Biochemist: Which surface of the target does the binder cover? The target is an MSP domain-containing protein from Bacteroidota, and the starting design is a 94-residue minibinder.

Target: MSTFYVKNTSDREVNFSAAVVKYSQMGPFLLNVPFTVKPNDSVLARKVKMRNDVSPENWFQKFEIFPVDGVEYNDPKESQNWIKTIGKDGNPVYTFKIVK

Starting design: SYYERIADEFLSGLDRAEAKLKKDLSPQNRKIIAYISRFKRAGRAFRRAVSKGDVKGADAMMRRIAQINKEAVAAGANPNELGQPIATFYDDLD

In silico complex, binder last:
């Protein structure tokens, strides 16, 4: 089980949305969920069963951070911009940091 | 059951979000609370379908919750307090 967090180290509230394809008996559909991450806080954006070496950008159909003046961040579509750590349970944790 | 627990956690997350919004009943927050009521009705219907073994009914309510989310976003309700409860509900169903 891999988890994906967005951590906001800025002093501004930041809104983002994450879109993933989900499946039903009637076929696939796009789930686009809006999030707010408060200053100096983190939010859990996704949990997924993933194979090793799958890049986090391959699990989002769309990942969009809405601009806020004075807040910077790297491109969330690039896997190198997600910090991989290993959680206490041995599962990967991916973190995207806002403010750079 | 596992699916009943997923439904209960979703409903609990909605209750917590509603409680926060009720501390300030601005027009925007009232609009979001109305969407929470719709989410809760669909979540309870999902839970009931799961309890009865009604796979088609559970699937229909899962899709209904996604449609409510789509409508809320399109209406500019931006139910930001609901993001994690909604995302977690679907992630746990995978």
């Amino acid at each position: 089980m891999s988890t994906f967090y967005v951590k906001n180290t800025s002093d501004r509230e930041v809104n983002f949305s994450a879109a993933v394809v989900k499946y039903s008996q009637m076929g696939p559909f796009l789930l686009n969920v809006p999030f707010t991450v408060k200053p100096n806080d983190s939010v859990l954006a996704r949990k997924v069963k993933m194979r090793n070496d799958v890049s986090p950008e391959n699990w989002f159909q769309k990942f969009e951070i809405f601009p806020v003046d004075g807040v910077e961040y790297n491109d969330p579509k690039e896997s190198q911009n997600w910090i991989k750590t290993i959680g206490k349970d041995g599962n990967p944790v991916y973190t995207f940091k806002i403010v750079k | 059951s596992y699916y009943e627990r997923i439904a209960d956690e979703f409903l609990s997350g909605l209750d917590r979000a509603e409680a926060k919004l009720k501390k300030d009943l601005s027009p925007q927050n009232r609009k979001i609370i109305a969407y929470i009521s719709r989410f809760k009705r669909a979540g309870r219907a999902f839970r009931r379908a799961v309890s009865k073994g009604d796979v088609k009914g559970a699937d229909a309510m899962m899709r209904r919750i996604a449609q409510i989310n789509k409508e809320a976003v399109a209406a500019g309700a931006n139910p930001n307090e609901l993001g994690q409860p909604i995302a977690t509900f679907y992630d746990d169903l995978d």

Structural biologist: It covers several strands and a loop. Binder helix 3 lies against the target's Ser24 to Met26 loop and Phe29, while helix 4 crosses the hydrophobic Leu31, Val33 and Phe35 and brings acidic side chains to the target's Lys22 and Lys47. All structures and outcomes here are computed predictions, not measurements.

Biochemist: With the starting design as the reference, what do Thr88Tyr and Asp94Gln do?

Structural biologist: They are predicted to be very damaging. Thr88 in helix 4 only grazes the target, whereas the terminal Asp94 forms a salt bridge with target Lys22. Losing that charge may matter, but the design has no reliable pose to confirm it.

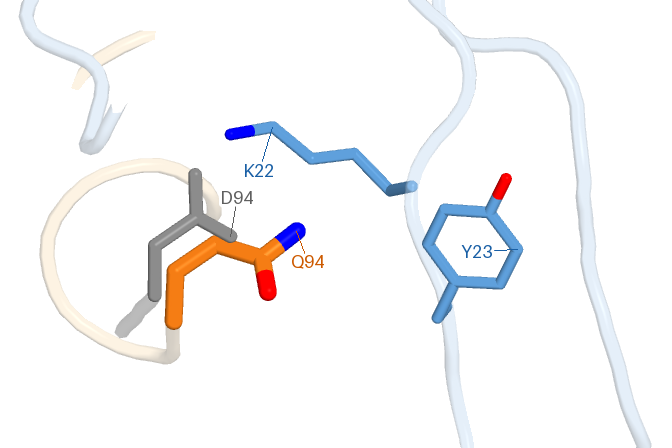
Asp94Gln, with the old side chain in gray, the new one in orange, and target Lys22 and Tyr23 in blue. Each close-up shows one of several predicted models, with close polar atoms joined by dashes; only those that persist from model to model count as bonds in the text.

Biochemist: What about Gln84Ile and Asp91Glu, in helix 4?

Structural biologist: That design is expected to be a much weaker binder. In the reference, Gln84 hydrogen bonds to the backbone of target Leu44, and Asp91 pairs with target Lys22 and bonds to the Lys47 backbone. Isoleucine has no polar group and glutamate reaches farther, though the new contacts are too uncertain to describe.

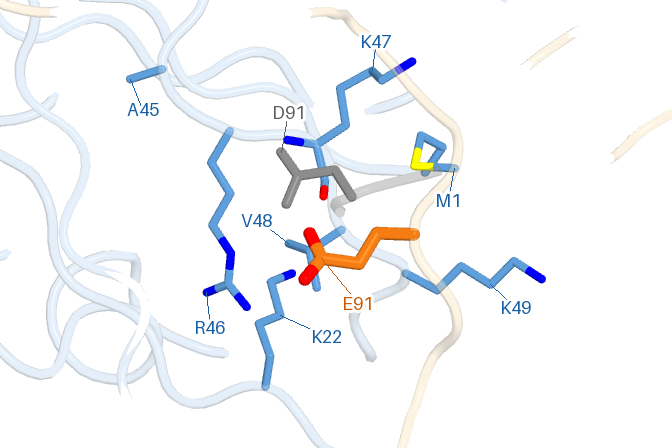
Asp91Glu, laid onto the reference pose, with target Lys22, Arg46 and Lys47.

Biochemist: And Asn69Phe with Tyr90Val?

Structural biologist: The pair is expected to reduce affinity. Position 69 in helix 3 trades a hydrogen bond to the target's Asn32 backbone for packing against Val33 and Pro34. Val90 still meets target Lys22, Phe29 and Leu31, but probably covers them less fully than a ring. Helix 3 also loses some packing against the target loop.

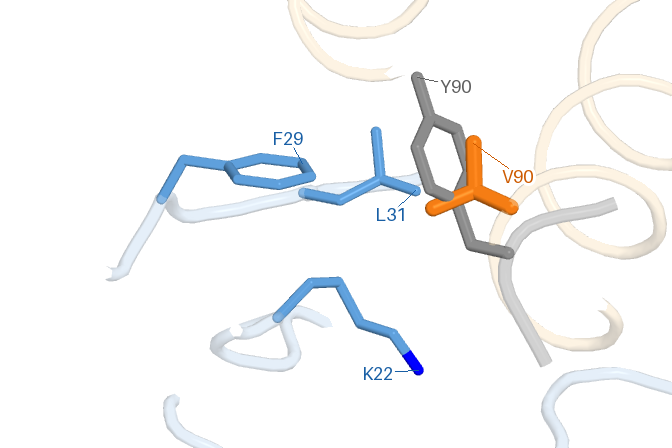
Tyr90Val with target Lys22, Phe29 and Leu31.

Biochemist: How do Arg63Asn and Gly83Tyr fare?

Structural biologist: They are predicted to be severely damaging. Arg63 in helix 3 normally touches target Ser24 and Met26, and Gly83 in helix 4 sits just off the target's Val33 to Phe35 stretch. A tyrosine may not fit there, but the model cannot place this binder with confidence.

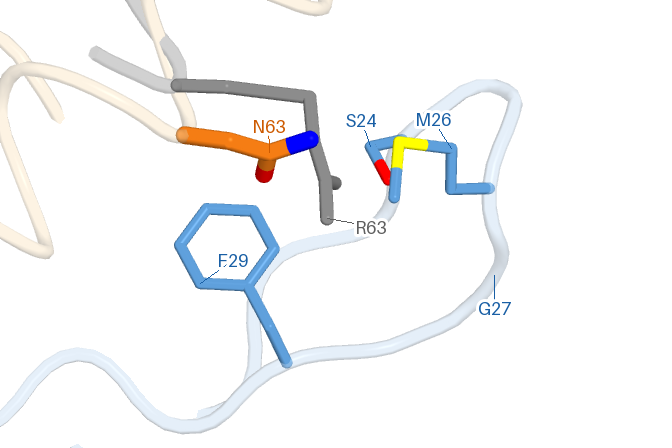
Arg63Asn with target Ser24, Met26 and Phe29.

Biochemist: What happens with Ala87Ser and Tyr90Ala?

Structural biologist: A much weaker binder is expected. Ser87 keeps target Val33 but loses Phe35. Ala90 keeps target Leu31 and bonds to Lys22 through its backbone, but no longer reaches Phe29. Together they seem to strip helix 4 of nonpolar surface that these strands favor.

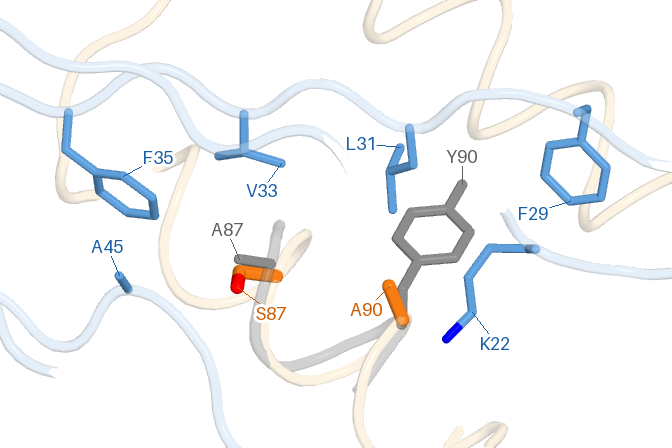
Ala87Ser and Tyr90Ala with target Lys22, Phe29, Leu31, Val33 and Phe35.

Biochemist: And Val73Ile, Asn80Tyr and Asp91Glu together?

Structural biologist: They are expected to reduce affinity sharply. Ile73 adds contact with target Asn32, and Tyr80 spreads onto target Asn15, Pro34 and Phe66. Glu91, however, merely rests against target Lys47, without aspartate's salt bridge or backbone hydrogen bond. That suggests geometry matters at 91 as well as charge.

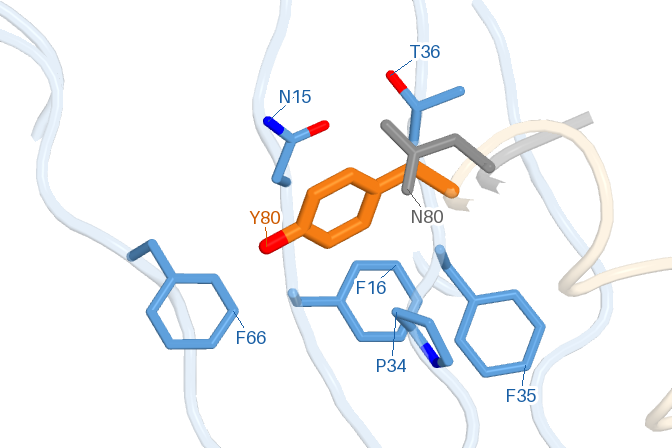
Asn80Tyr with target Asn15, Pro34, Phe35, Thr36 and Phe66.

Biochemist: What of Arg63Glu, Ala66Glu and Tyr90Ser?

Structural biologist: These are predicted to be damaging. Glu63 still bonds to target Ser24 and Glu66 still lies against target Phe29, but Ser90 hardly reaches the surface tyrosine covered. The missing ring is a plausible cause, as is a charge beside the hydrophobic Phe29.

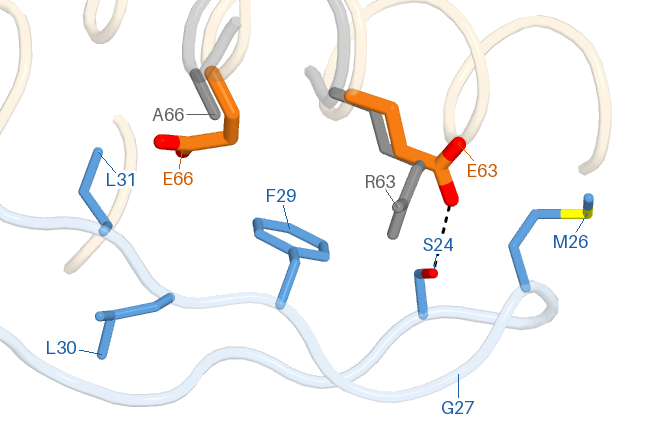
Arg63Glu and Ala66Glu with target Ser24, Met26 and Phe29.

Biochemist: Suppose Gly83Tyr is paired with Asp91Glu?

Structural biologist: The result is expected to be a far weaker binder. No dependable pose emerges, so crowding near target Pro34 and disruption of the salt bridge to target Lys22 are only possibilities.

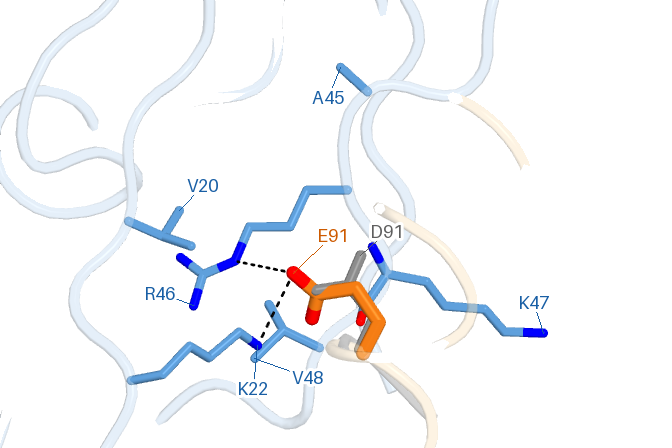
Asp91Glu with target Val20, Lys22, Arg46 and Lys47.

Biochemist: How about Met62Lys and Asn78His?

Structural biologist: They are expected to enhance affinity, and this design becomes the reference. Met62 in helix 3 lay against target Ser24 and Phe29. Lysine keeps the Phe29 contact and adds a hydrogen bond to the target's Tyr23 backbone, as suits a long chain with a polar tip. His78, in a binder loop, just brushes target Pro34, where asparagine made no lasting contact. Neither substitution can be credited separately.

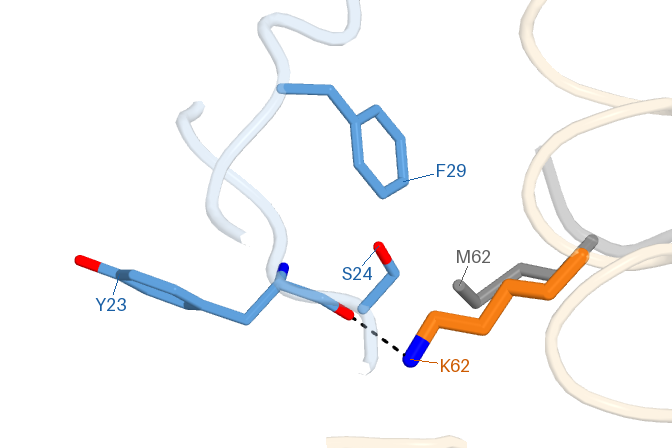
Met62Lys with target Tyr23, Ser24 and Phe29.

Biochemist: From there, what do Asp59His, His78Trp and Gln84Met do?

Structural biologist: They are predicted to be highly damaging. Trp78 settles against target Pro34, but His59 in helix 3 loses the hydrogen bond to the target's Gln25 backbone, and Met84 loses the one to Leu44. The contacts gained, including a bond from Asn80 to target Thr36, apparently do not compensate.

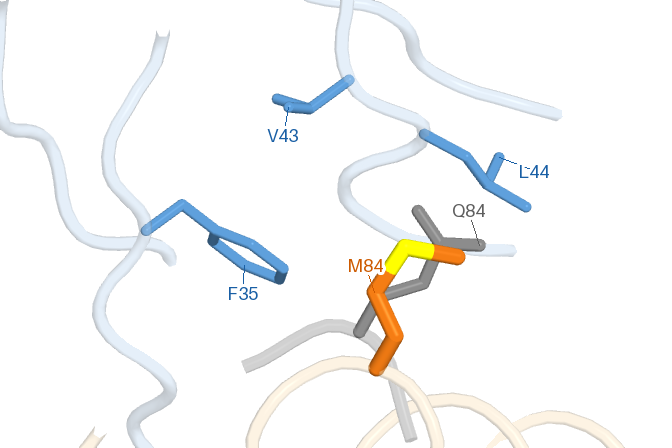
Gln84Met with target Phe35, Val43 and Leu44.

Biochemist: And Arg63Asn with Asp91Tyr?

Structural biologist: This is expected to reduce affinity greatly. Asparagine is shorter than the arginine lying along target Ser24 and Met26, and tyrosine cannot form a salt bridge with target Lys22. Without a trustworthy pose, that is chemical reasoning only.

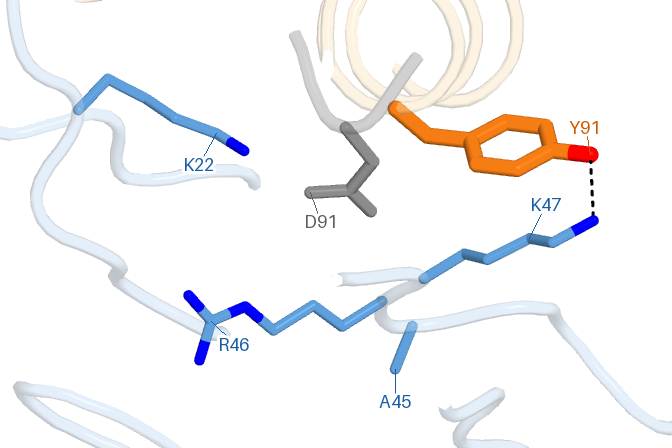
Asp91Tyr with target Lys22, Arg46 and Lys47.

Biochemist: What comes of Lys56Arg, Gly83Ser and Tyr90Phe?

Structural biologist: A stronger binder is expected, so all three enter the reference. Ser83 hydrogen bonds to the backbone of target Pro34 and touches Phe35, apparently bridging a gap left by glycine. Phe90 keeps target Lys22, Phe29 and Leu31, suggesting the hydroxyl is dispensable. Position 56 only skims target Gln25 either way. Nearby, Asn80 gains a bond to the target's Thr36 backbone.

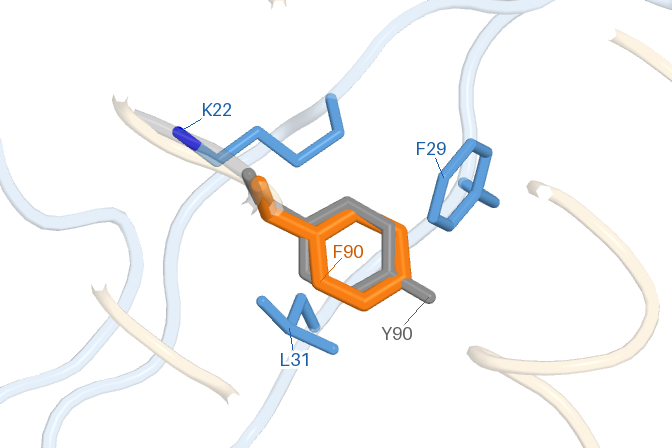
Tyr90Phe with target Lys22, Phe29 and Leu31.

Biochemist: What about Asp59Asn, Ile86Val and Asp92Glu?

Structural biologist: Though conservative, they are predicted to be very damaging. Asn59 loses aspartate's packing on the target loop and its bond to the Gln25 backbone. Val86 gives up a faint contact with target Val33, while Glu92 retains the salt bridge to target Lys47. A loosened hold on the loop may be the main cost.

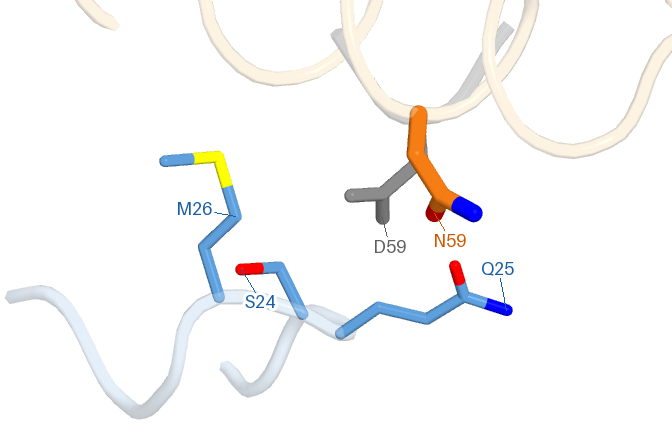
Asp59Asn with target Ser24, Gln25 and Met26.

Biochemist: And Ala66Tyr with Asp91Gln?

Structural biologist: That design is expected to be a much weaker binder. Tyr66 extends from target Phe29 to Leu30 and Leu31. Gln91 keeps the bond to the target's Lys47 backbone but loses the Lys22 salt bridge, and binder Asp92 loses its own to Lys47. This basic patch seems to need a charged partner.

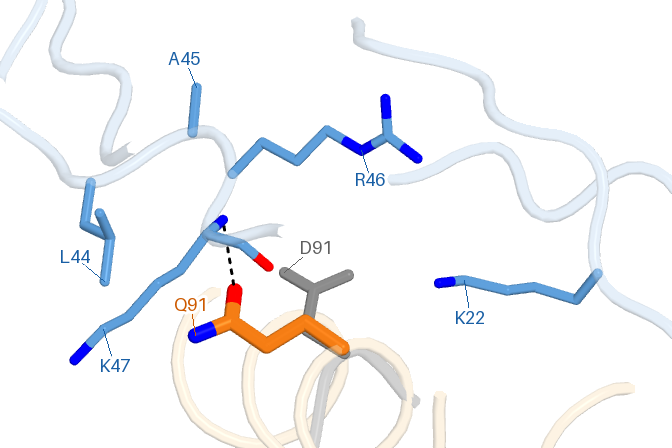
Asp91Gln with target Lys22, Arg46 and Lys47.

Biochemist: How do Arg56Thr and Val73Tyr compare with the reference?

Structural biologist: They are predicted to be tolerated, with no clear change, so the reference stays. Thr56 hydrogen bonds to target Gln25, and Tyr73 touches target Ser17 and Asn32 as well as Pro34, while Ala87 loses target Val33. Extra contacts need not improve a design.

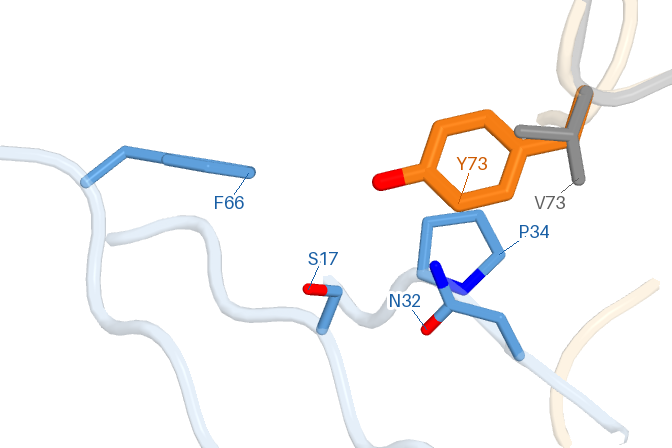
Val73Tyr with target Ser17, Asn32 and Pro34.

Biochemist: What do Thr88Glu, Asp91Ala and Asp94Tyr do?

Structural biologist: They are expected to reduce affinity. Positions 91 and 94 both lose their salt bridges to target Lys22, Asp92 loses its pairing with target Lys47, and Glu88 finds no stable partner. The binder backbone at Phe90 and Leu93 now bonds to Lys22, which may soften the loss.

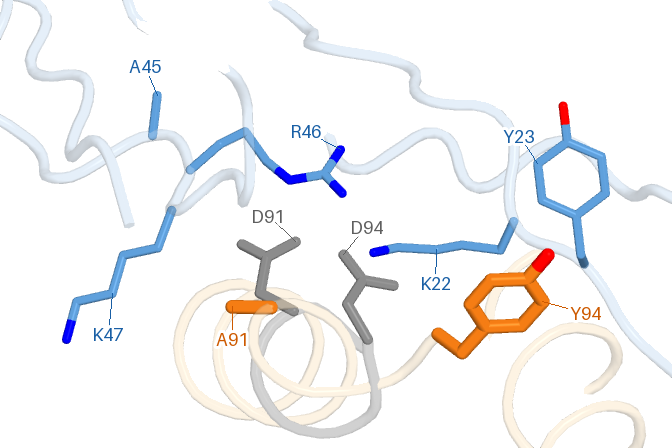
Asp91Ala and Asp94Tyr with target Lys22, Tyr23, Arg46 and Lys47.

Biochemist: And Val73Ala with His78Met?

Structural biologist: The pair is predicted to be tolerated but neutral, and is not carried forward. Both positions touch target Pro34 before and after, which suggests a permissive edge of the interface. Asp91 gains a salt bridge to target Arg46 without evident benefit.

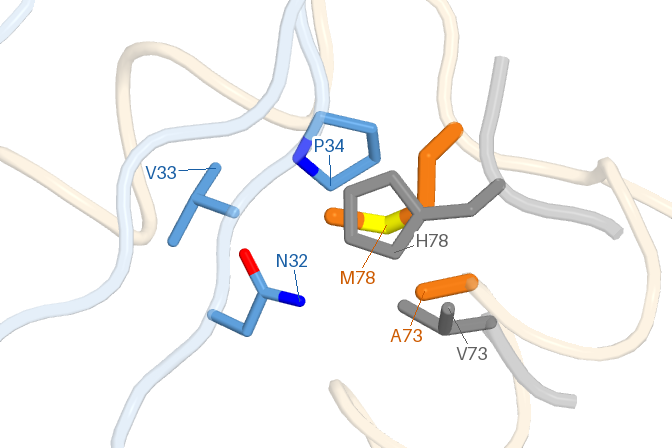
His78Met and Val73Ala with target Asn32, Val33 and Pro34.

Biochemist: What about Asn69Phe with Ala87Met?

Structural biologist: This is predicted to be advantageous, and it becomes the reference. Phe69 again exchanges the bond to target Asn32 for packing against Val33 and Pro34. Where alanine touched only target Val33, Met87 also reaches Val20 and Arg46, and Ile86 now meets target Leu31. Asp91 shifts from target Lys47 to Val48 and a salt bridge with Arg46. Fuller hydrophobic coverage probably explains the gain, though neither substitution is isolated.

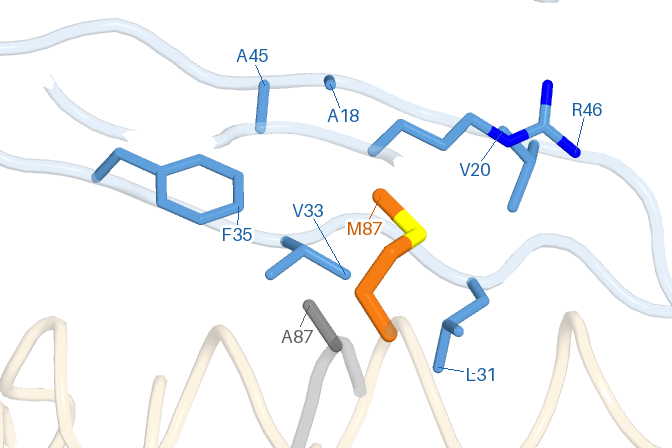
Ala87Met with target Val20, Val33 and Arg46.

Biochemist: Which design is best overall?

Structural biologist: That one, which is expected to be a much stronger binder than the start. It carries Lys56Arg, Met62Lys, Asn69Phe, Asn78His, Gly83Ser, Ala87Met and Tyr90Phe.

Final design: SYYERIADEFLSGLDRAEAKLKKDLSPQNRKIIAYISRFKRAGRAFRRAVSKGDVRGADAMKRRIAQIFKEAVAAGAHPNELSQPIMTFFDDLD

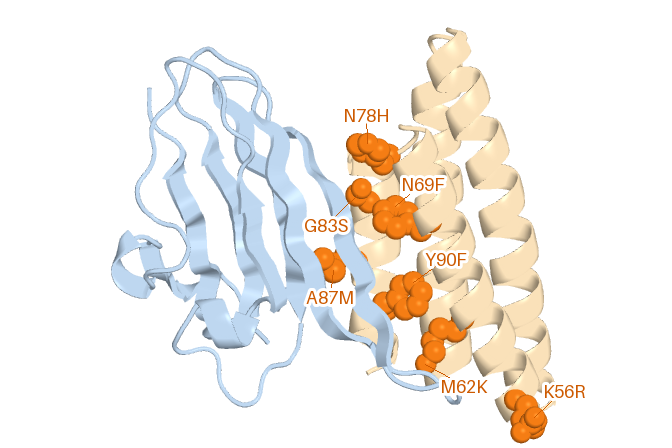
The final complex, with the target in pale blue, the binder in pale orange and the side chains that differ from the start as orange spheres.

Biochemist: So what does this target want from a binder?

Structural biologist: The predictions favor a hydrophobic center: an aromatic ring at binder position 90 over target Phe29 and Leu31, with Met87 and Phe69 around target Val33. Around it, they favor polar side chains that reach the target's backbone, namely Asp59, Lys62, Asn80, Ser83 and Gln84. They also favor aspartates at 91 and 94 facing target Lys22. Positions 56 and 73 accept more variety.

They disfavor a small residue at 90, tyrosine at 83, and losing the hydrogen bonds from 59 or 84. Every design that replaces Asp91 fares worse, even with glutamate. Since the substitutions come in groups, each of these preferences is an inference from combinations.